# Side-chain swaps in a minibinder for the head-to-tail stopper

The starting design is a helical minibinder of 93 residues that meets its target, the head-to-tail stopper, through helix 3, helix 4 and the loop between them. All structures and binding effects described here are computed predictions, and none has been measured.

Target sequence: MILDDRPHKLQYLITAPGYEDKNGDYHQGESRWEGDIPCRNVPAGKAEQKQFEDGAVRTYSATIRLDAECREFTVGDRVKLFLSGDIVRECEVKGFHRYQLYAKLWV

Starting design: SNHRVSDEDLDELIDILKKIIKIMKDDEDIRNSAKEAIKQSKKIKKSKDIKDYVIKAIFAINYIIDHADDPKMDSIFQSLYFLKKQIIKQFNQ

The two are predicted to dock like this:
Amino acid sequence: MILDDRPHKLQYLITAPGYEDKNGDYHQGESRWEGDIPCRNVPAGKAEQKQFEDGAVRTYSATIRLDAECREFTVGDRVKLFLSGDIVRECEVKGFHRYQLYAKLWV
Amino acid sequence: SNHRVSDEDLDELIDILKKIIKIMKDDEDIRNSAKEAIKQSKKIKKSKDIKDYVIKAIFAINYIIDHADDPKMDSIFQSLYFLKKQIIKQFNQ
Repeated sequence: MILDDRPHKLQYLITAPGYEDKNGDYHQGESRWEGDIPCRNVPAGKAEQKQFEDGAVRTYSATIRLDAECREFTVGDRVKLFLSGDIVRECEVKGFHRYQLYAKLWV
Repeated sequence: SNHRVSDEDLDELIDILKKIIKIMKDDEDIRNSAKEAIKQSKKIKKSKDIKDYVIKAIFAINYIIDHADDPKMDSIFQSLYFLKKQIIKQFNQ
């Protein structure tokens, strides 16, 4: 294909629920990376501020365009980007919005 | 060689891009990208060998989509995205 609109890949971190043992001690659930989501990573050039829909002002360094059918993402979720040249970036979600035909993540 | 793009879709694209120019008065970069996409779309309509013009038009359209975050304008950017996908599909056939 001559024009590749989604040249990058994204994984997301899934953490199993925590549990309380017989002694009342809390244990954190296990974490694993999931997914192989085609996406388009757009660097901001430098850190930028934006007021998100929950009213909070957060700094982000890139936006990621995803298919509209993608899973929901929540502020604080962790994602891993697989970019050109075998570059891998781990990021924290700063915002998510689902439009009609695509979705955006701010990281 | 046999790559074609519908004149009707190109005309609709140009109309949407003109609306974006009118609405995005405070964003010179988006307006300039829209003007560039219009220029390349007109070249697509007039030319037999359109590959370079399609690539340039899509690049300019992607700049608009990637940098437009205004929820008030969601419907026009979604229409732009739809036409982009249609043009890519037609070109790749």

On binder helix 3, Asp66 forms salt bridges with target Arg40 and Arg65, while Ile65 lies against target Arg65 and Tyr102. In the binder's loop, Asp69 pairs with target Lys104. Helix 4 lays Asp74, Gln78 and Tyr81 along the target loop running from Tyr99 to Tyr102. Binder Lys51, Ile58, Lys84 and Phe91 meet the target's N-terminal segment.

Each round makes one or more swaps in the current lead, the best design up to that point. Swaps always refer to binder positions.

Round 1. Y81L, in helix 4, is predicted to be very harmful. In the starting design the tyrosine rests against target Arg65, Leu101 and Tyr102. With leucine, the binder cannot be placed reliably on the target, so there are no new contacts to compare. A broad aromatic ring suits a surface made of arginine, leucine and tyrosine, and the smaller, branched side chain probably cannot cover it.

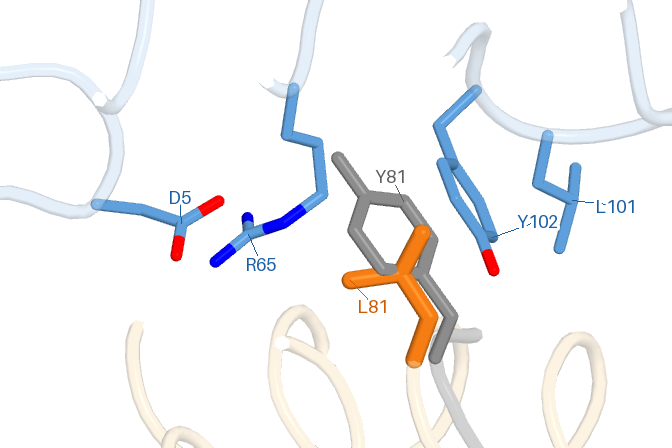
Y81L is shown with target Asp5, Arg65, Leu101 and Tyr102, with the old side chain in gray, the new one in orange and the target's residues in blue. Dashes in these pictures mark polar contacts in a single prediction; the text goes by what most predictions agree on, which may be fewer bonds.

Round 2. I55V+S75D is expected to enhance affinity, and this design becomes the current lead. On helix 3, Ile55 only grazes target Ile2 and Leu3, whereas valine settles against Leu3. Position 75, on helix 4, makes no lasting contact as either serine or aspartate. Binder Asp69 also changes its salt-bridge partner from target Lys104 to Lys50. A better hydrophobic fit is a plausible cause, but neither swap is tested alone, so the gain belongs to the pair.

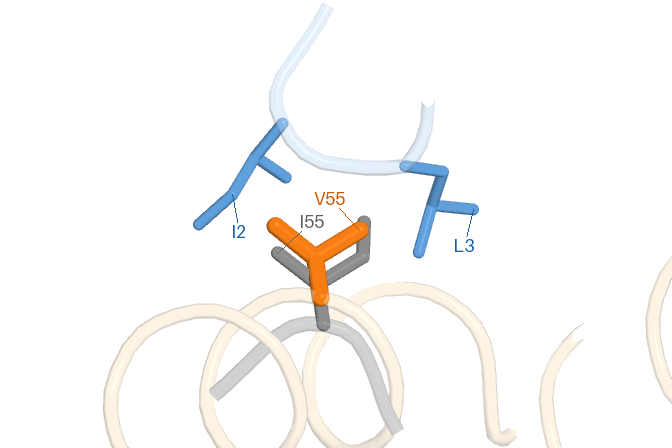
I55V is shown beside target Ile2 and Leu3.

Round 3. With I88H, in helix 4, computed binding goes down. Both side chains make only glancing contact with target Leu3. Nearby, binder Phe91 loses its contact with that leucine, although binder Tyr81 gains a hydrogen bond to target Asp5. The more polar histidine may unsettle the hydrophobic cluster around Leu3, and isoleucine stays.

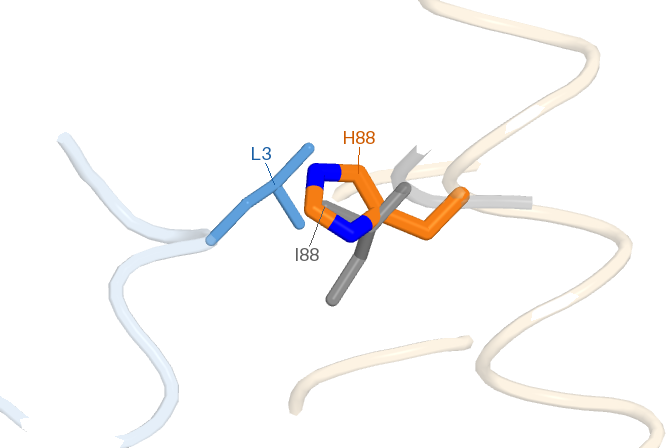
I88H is shown next to target Leu3.

Round 4. D66I, in helix 3, is expected to hurt severely. The aspartate forms salt bridges with target Arg40 and Arg65 and touches Val42, while the isoleucine variant yields no dependable bound structure. Isoleucine could in principle suit the valine, but it offers no negative charge to the two arginines, which is the likely reason for the loss.

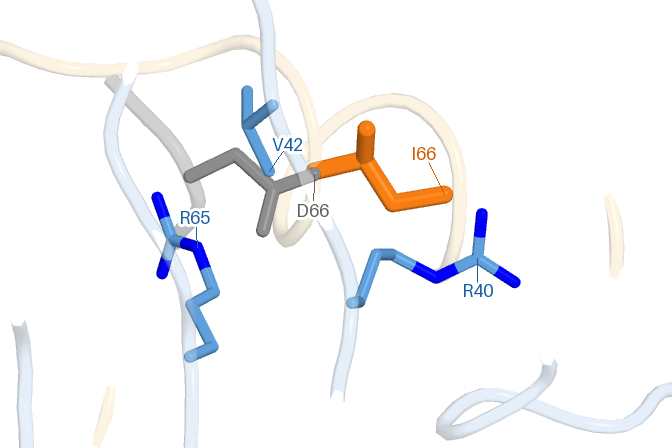
D66I is shown with target Arg40, Val42 and Arg65.

Round 5. The modelled interaction gets weaker with N62D, also in helix 3. Asn62 lies against target Arg40. Aspartate adds salt bridges to target Arg40 and Arg65, but it also brings its negative charge close to target Asp5. Binder Ile65 loses contact with Arg65, and binder Tyr81 gains a hydrogen bond to Asp5. Repulsion may outweigh the new pairings, suggesting that a neutral polar group better suits this patch of mixed charge.

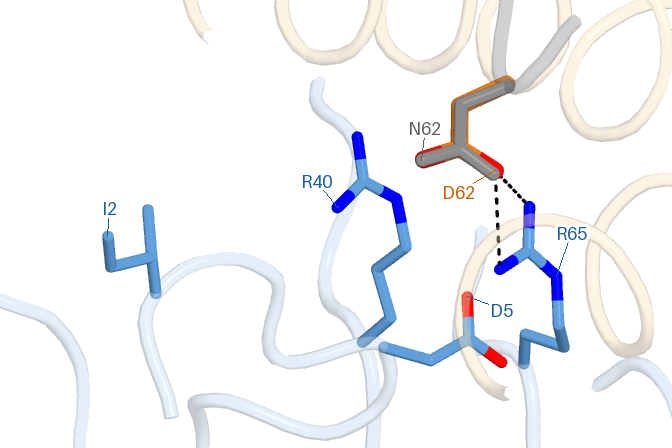
N62D is shown among target Ile2, Asp5, Arg40 and Arg65.

Round 6. Q78A, in helix 4, is predicted to be helpful and is carried forward. Glutamine contacts target Gln100, Leu101 and Tyr102, with hydrogen bonds to Tyr102 and the Leu101 backbone. Alanine gives up both bonds but still touches Gln100 and Leu101. The binder's loop, meanwhile, engages further: the Asp69 backbone forms a hydrogen bond to target Tyr99, Asp69 meets target Trp106, and Pro71 meets target His97. A smaller side chain may let this part of the binder seat more closely.

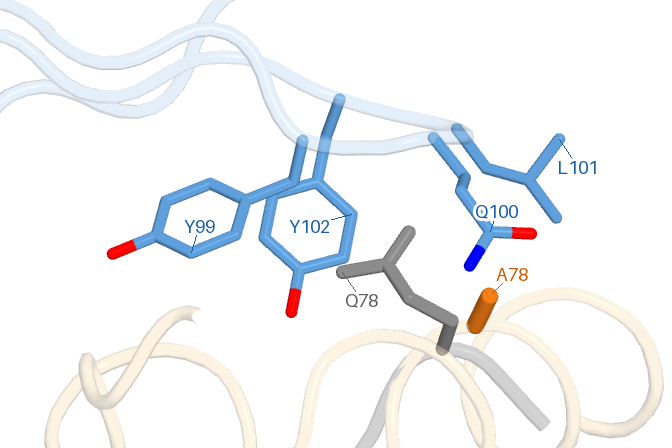
Q78A is shown against target Tyr99, Gln100, Leu101 and Tyr102.

Round 7. P71K, in the binder's loop, is expected to reduce affinity. Proline sits against target His97. Lysine keeps that contact, reaches target Tyr99 and forms a salt bridge with Glu53, but it also approaches the like charge of target Lys50. The backbone hydrogen bond from binder Asp69 to Tyr99 disappears. Proline's rigid ring may hold the loop in a shape worth more than the added contacts.

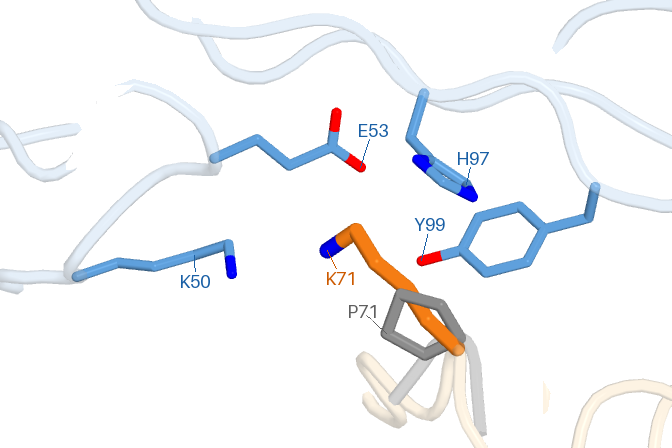
P71K is shown with target Lys50, Glu53, His97 and Tyr99.

Round 8. Computed binding goes up sharply with K85M, in helix 4, and the swap joins the current lead. The lysine has no stable target contact going into this round, whereas methionine lies against target Asp5. Binder Lys51 and Asn92 gain contacts with target Met1 and Ile2, respectively. Binder Asp69 regains its salt bridge to target Lys104, while binder Asp66 loses the one to Arg40. Since Lys85 sits near target Arg6 in the starting design, removing its charge may help the helix approach the N-terminal segment.

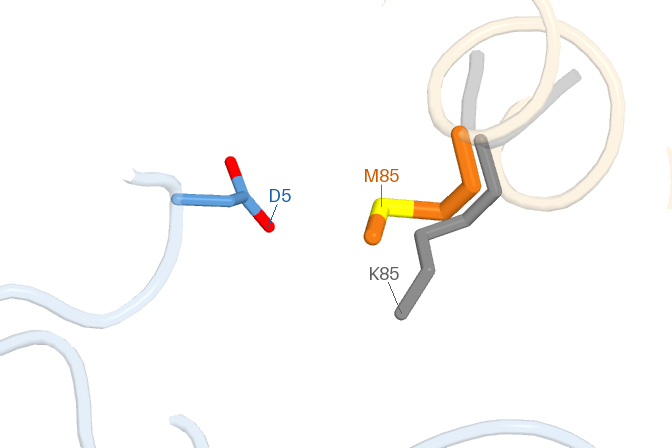
K85M is shown beside target Asp5.

Round 9. E28K+P71K is predicted to be harmful. Position 28, in helix 2, has no consistent contact with the target before or after. Lys71 again touches target His97 and pairs with Glu53. Binder Asp69 still makes a hydrogen bond to target Tyr99, but no longer through its backbone, and it loses the salt bridge to target Lys104. The loop changes resemble those of round 7, although this pair alone cannot separate the two swaps.

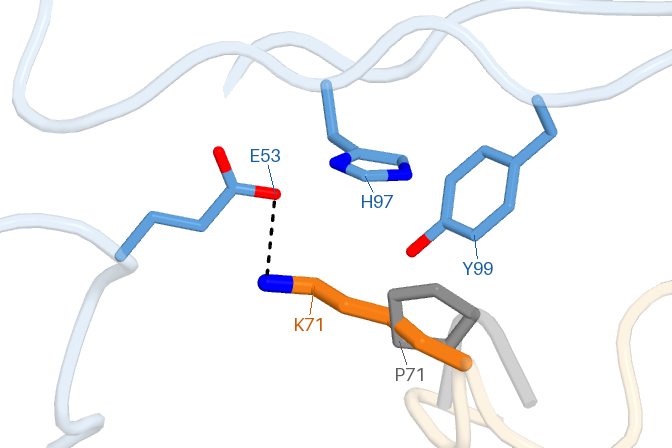
P71K is shown with target Glu53, His97 and Tyr99.

Round 10. P71K alone, now in the lead that carries Met85, makes the modelled interaction weaker. Lysine adds contacts with target Glu53 and Tyr99 to the one with His97. However, binder Asp69 loses both its backbone bond to Tyr99 and its salt bridge to target Lys104, and binder Lys51 leaves target Met1. The loop swap is therefore enough to lower predicted binding without E28K.

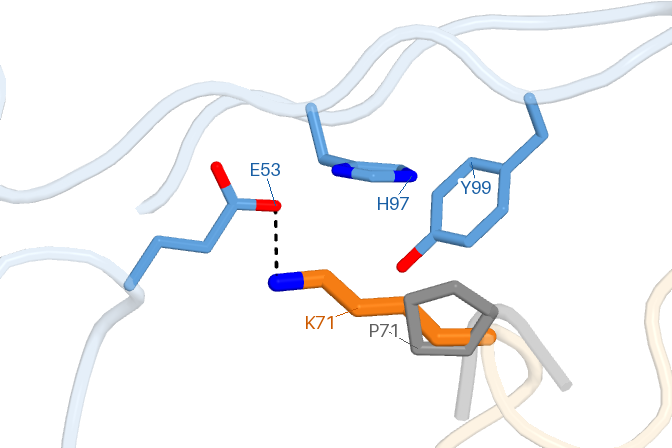
P71K is shown near target Glu53, His97 and Tyr99.

Round 11. D74E, at the start of helix 4, is expected to hurt. Aspartate lies against target Tyr99 and Gln100 and forms a hydrogen bond to the Gln100 backbone. Glutamate touches the same residues without that bond, and binder Asp69 loses its links to target Tyr99, Lys104 and Trp106. The charge is unchanged, so the extra length is the probable cause, perhaps by displacing the adjoining loop.

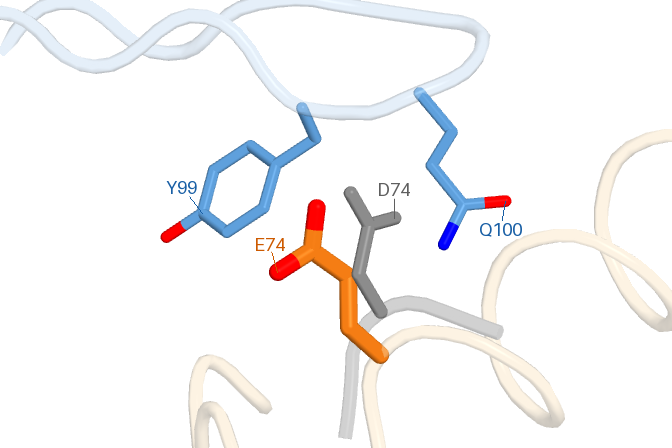
D74E is shown against target Tyr99 and Gln100.

Round 12. With D74V+N92S, computed binding goes down steeply. Val74 merely brushes target Tyr99 and has no side-chain group to bond with the Gln100 backbone. At the other end of helix 4, Asn92 contacts target Ile2 and Leu3 and bonds to the Leu3 backbone, whereas serine only skims Met1. Hydrogen bonds from binder Asn62 to target Asp5 and from binder Asp69 to target Tyr99 also vanish. Loosening both ends of the helix could explain the size of the loss, but each swap's share is unknown.

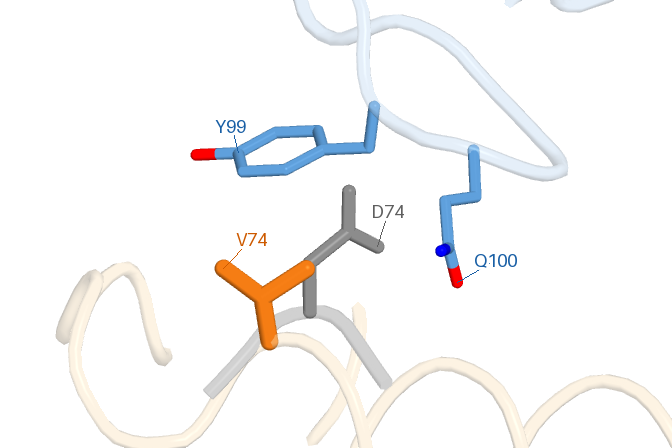
D74V is shown with target Tyr99 and Gln100.

Round 13. K51V, in helix 3, is predicted to be harmless, with binding about unchanged, and the current lead keeps its lysine. Lys51 rests against target Met1, which valine scarcely reaches, and no other contacts change. This contact with the very end of the target chain appears to contribute little.

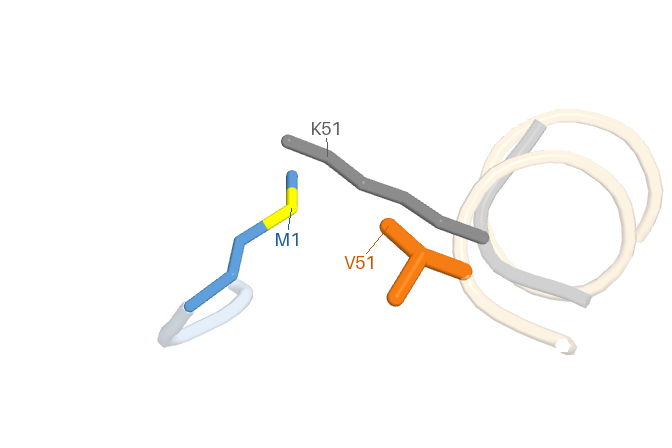
K51V is shown next to target Met1.

Round 14. P71K+F82Y is expected to reduce affinity. At position 82, on helix 4, phenylalanine and tyrosine both make only marginal contact with target Leu101. Lys71 once more pairs with target Glu53, while binder Asp69 loses its backbone bond to target Tyr99 and its salt bridge to Lys104. Round 10 suggests that P71K could account for the result, and F82Y does not make up for it.

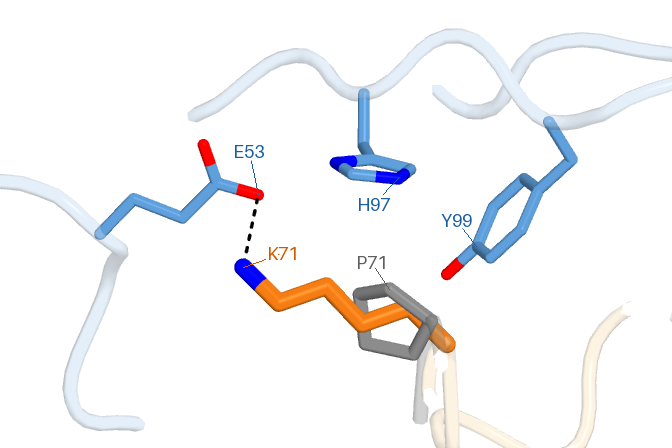
P71K is shown alongside target Glu53, His97 and Tyr99.

Round 15. The modelled interaction gets weaker with M73H+D74E. Neither methionine nor histidine at loop position 73 stays in contact with the target. This time Glu74 keeps the hydrogen bond to the target Gln100 backbone, yet binder Asp69 still loses its bonds to target Tyr99 and Lys104, and binder Pro71 parts from target His97. Taken with round 11, this points to disturbance of the binder's loop as the more consistent cost of glutamate.

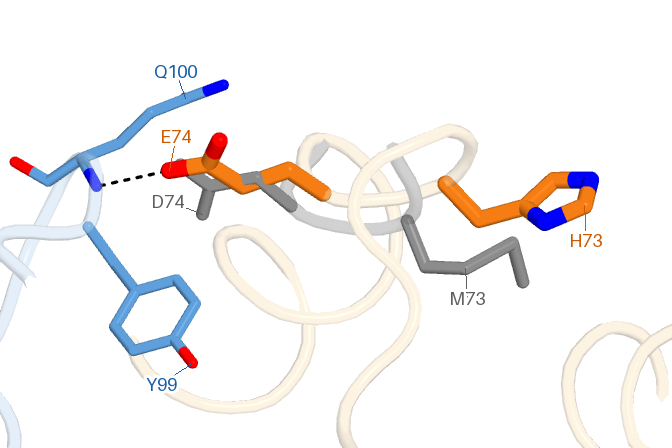
M73H+D74E is shown with target Tyr99 and Gln100.

Round 16. D74Q is predicted to be harmful. Glutamine retains the aspartate's contact with target Tyr99 but loses Gln100 entirely. In the binder's loop, Asp69 gives up its backbone bond to Tyr99 and its contact with target Trp106, and Pro71 leaves target His97. Every design with a replacement at position 74 lacks that Asp69 backbone bond, suggesting that the short aspartate helps to position the loop.

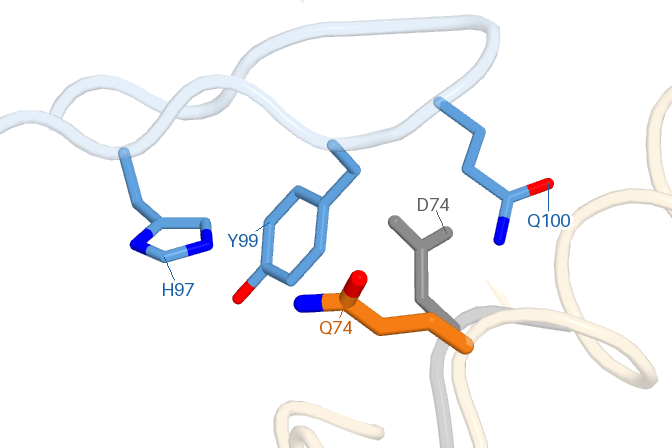
D74Q is shown with target His97, Tyr99 and Gln100.

Round 17. I58R, in helix 3, is expected to reduce affinity greatly. Isoleucine has only slight contact with target Leu3. Arginine lies against Leu3, bonds to the target Asp4 backbone and forms a salt bridge with Asp5, but it also comes close to target Arg40. Binder Ile88 loses contact with Leu3 and Asp5, and binder Asp69 loses its bridge to target Lys104, although binder Asp66 regains Arg40. Charge repulsion and crowding of helix 4 probably outweigh the new bonds.

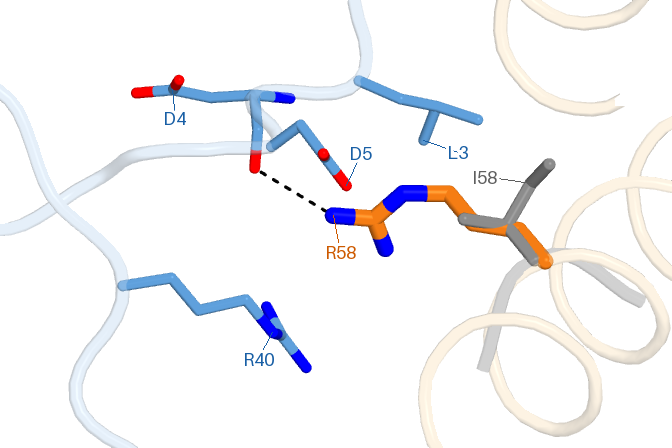
I58R is shown among target Leu3, Asp4, Asp5 and Arg40.

Round 18. Computed binding goes down with I65L, in helix 3. Both residues touch target Tyr102 and bond to target Lys104 through their own backbone. Elsewhere, binder Tyr81 loses target Arg65, binder Asp69 loses its bridge to Lys104, and binder Lys51 leaves target Met1, while binder Phe77 and Phe91 gain target Tyr102 and Ile2, respectively. Different branching may shift the neighbouring side chains, but the contacts do not clearly explain the result.

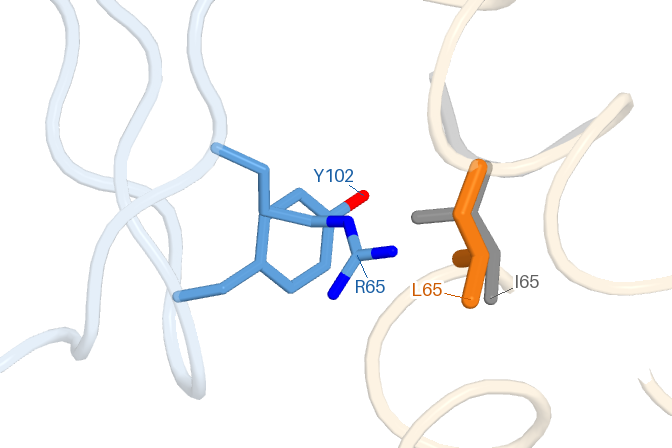
I65L is shown beside target Arg65 and Tyr102.

The best design overall is the one from round 8, which carries I55V+S75D+Q78A+K85M. Its predicted binding is much stronger than that of the starting design, and its interface is modelled with confidence.

Final design: SNHRVSDEDLDELIDILKKIIKIMKDDEDIRNSAKEAIKQSKKIKKSKDIKDYVVKAIFAINYIIDHADDPKMDDIFASLYFLKMQIIKQFNQ

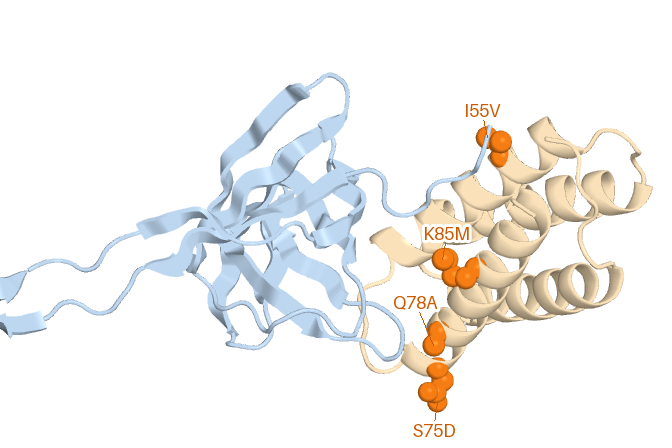
The whole final complex is shown with the target in pale blue, the binder in pale orange and the side chains that differ from the start as orange spheres.

At the centre of the interface, the predictions favor an aromatic ring and an acid: binder Tyr81 against target Arg65, Leu101 and Tyr102, and binder Asp66 paired with Arg65. An aliphatic replacement at either position carries a large predicted cost. Beside them, the binder fares better with isoleucine than leucine at 65, and with neutral asparagine than aspartate at 62, where the final design bonds to both target Asp5 and Arg65.

Along the target stretch from His97 to Trp106, the predictions favor compact binder residues: proline at 71, aspartate at 74 and alanine at 78. Together they appear to hold binder Asp69 against target Tyr99, Lys104 and Trp106. Binder Asp75 also bonds to target Gln100 in the final design, though its benefit cannot be separated from that of Val55.

Facing the target's N-terminal segment, the predictions favor nonpolar binder side chains, namely Ile58, Met85 and Ile88, with Asn92 bonding to the target backbone. They argue against positive charge at binder positions 58 and 85, histidine at 88 and a longer side chain at 74. They also argue against adding a salt bridge at the expense of the surrounding fit, since the swaps at 58, 62 and 71 each form at least one and each lowers computed binding.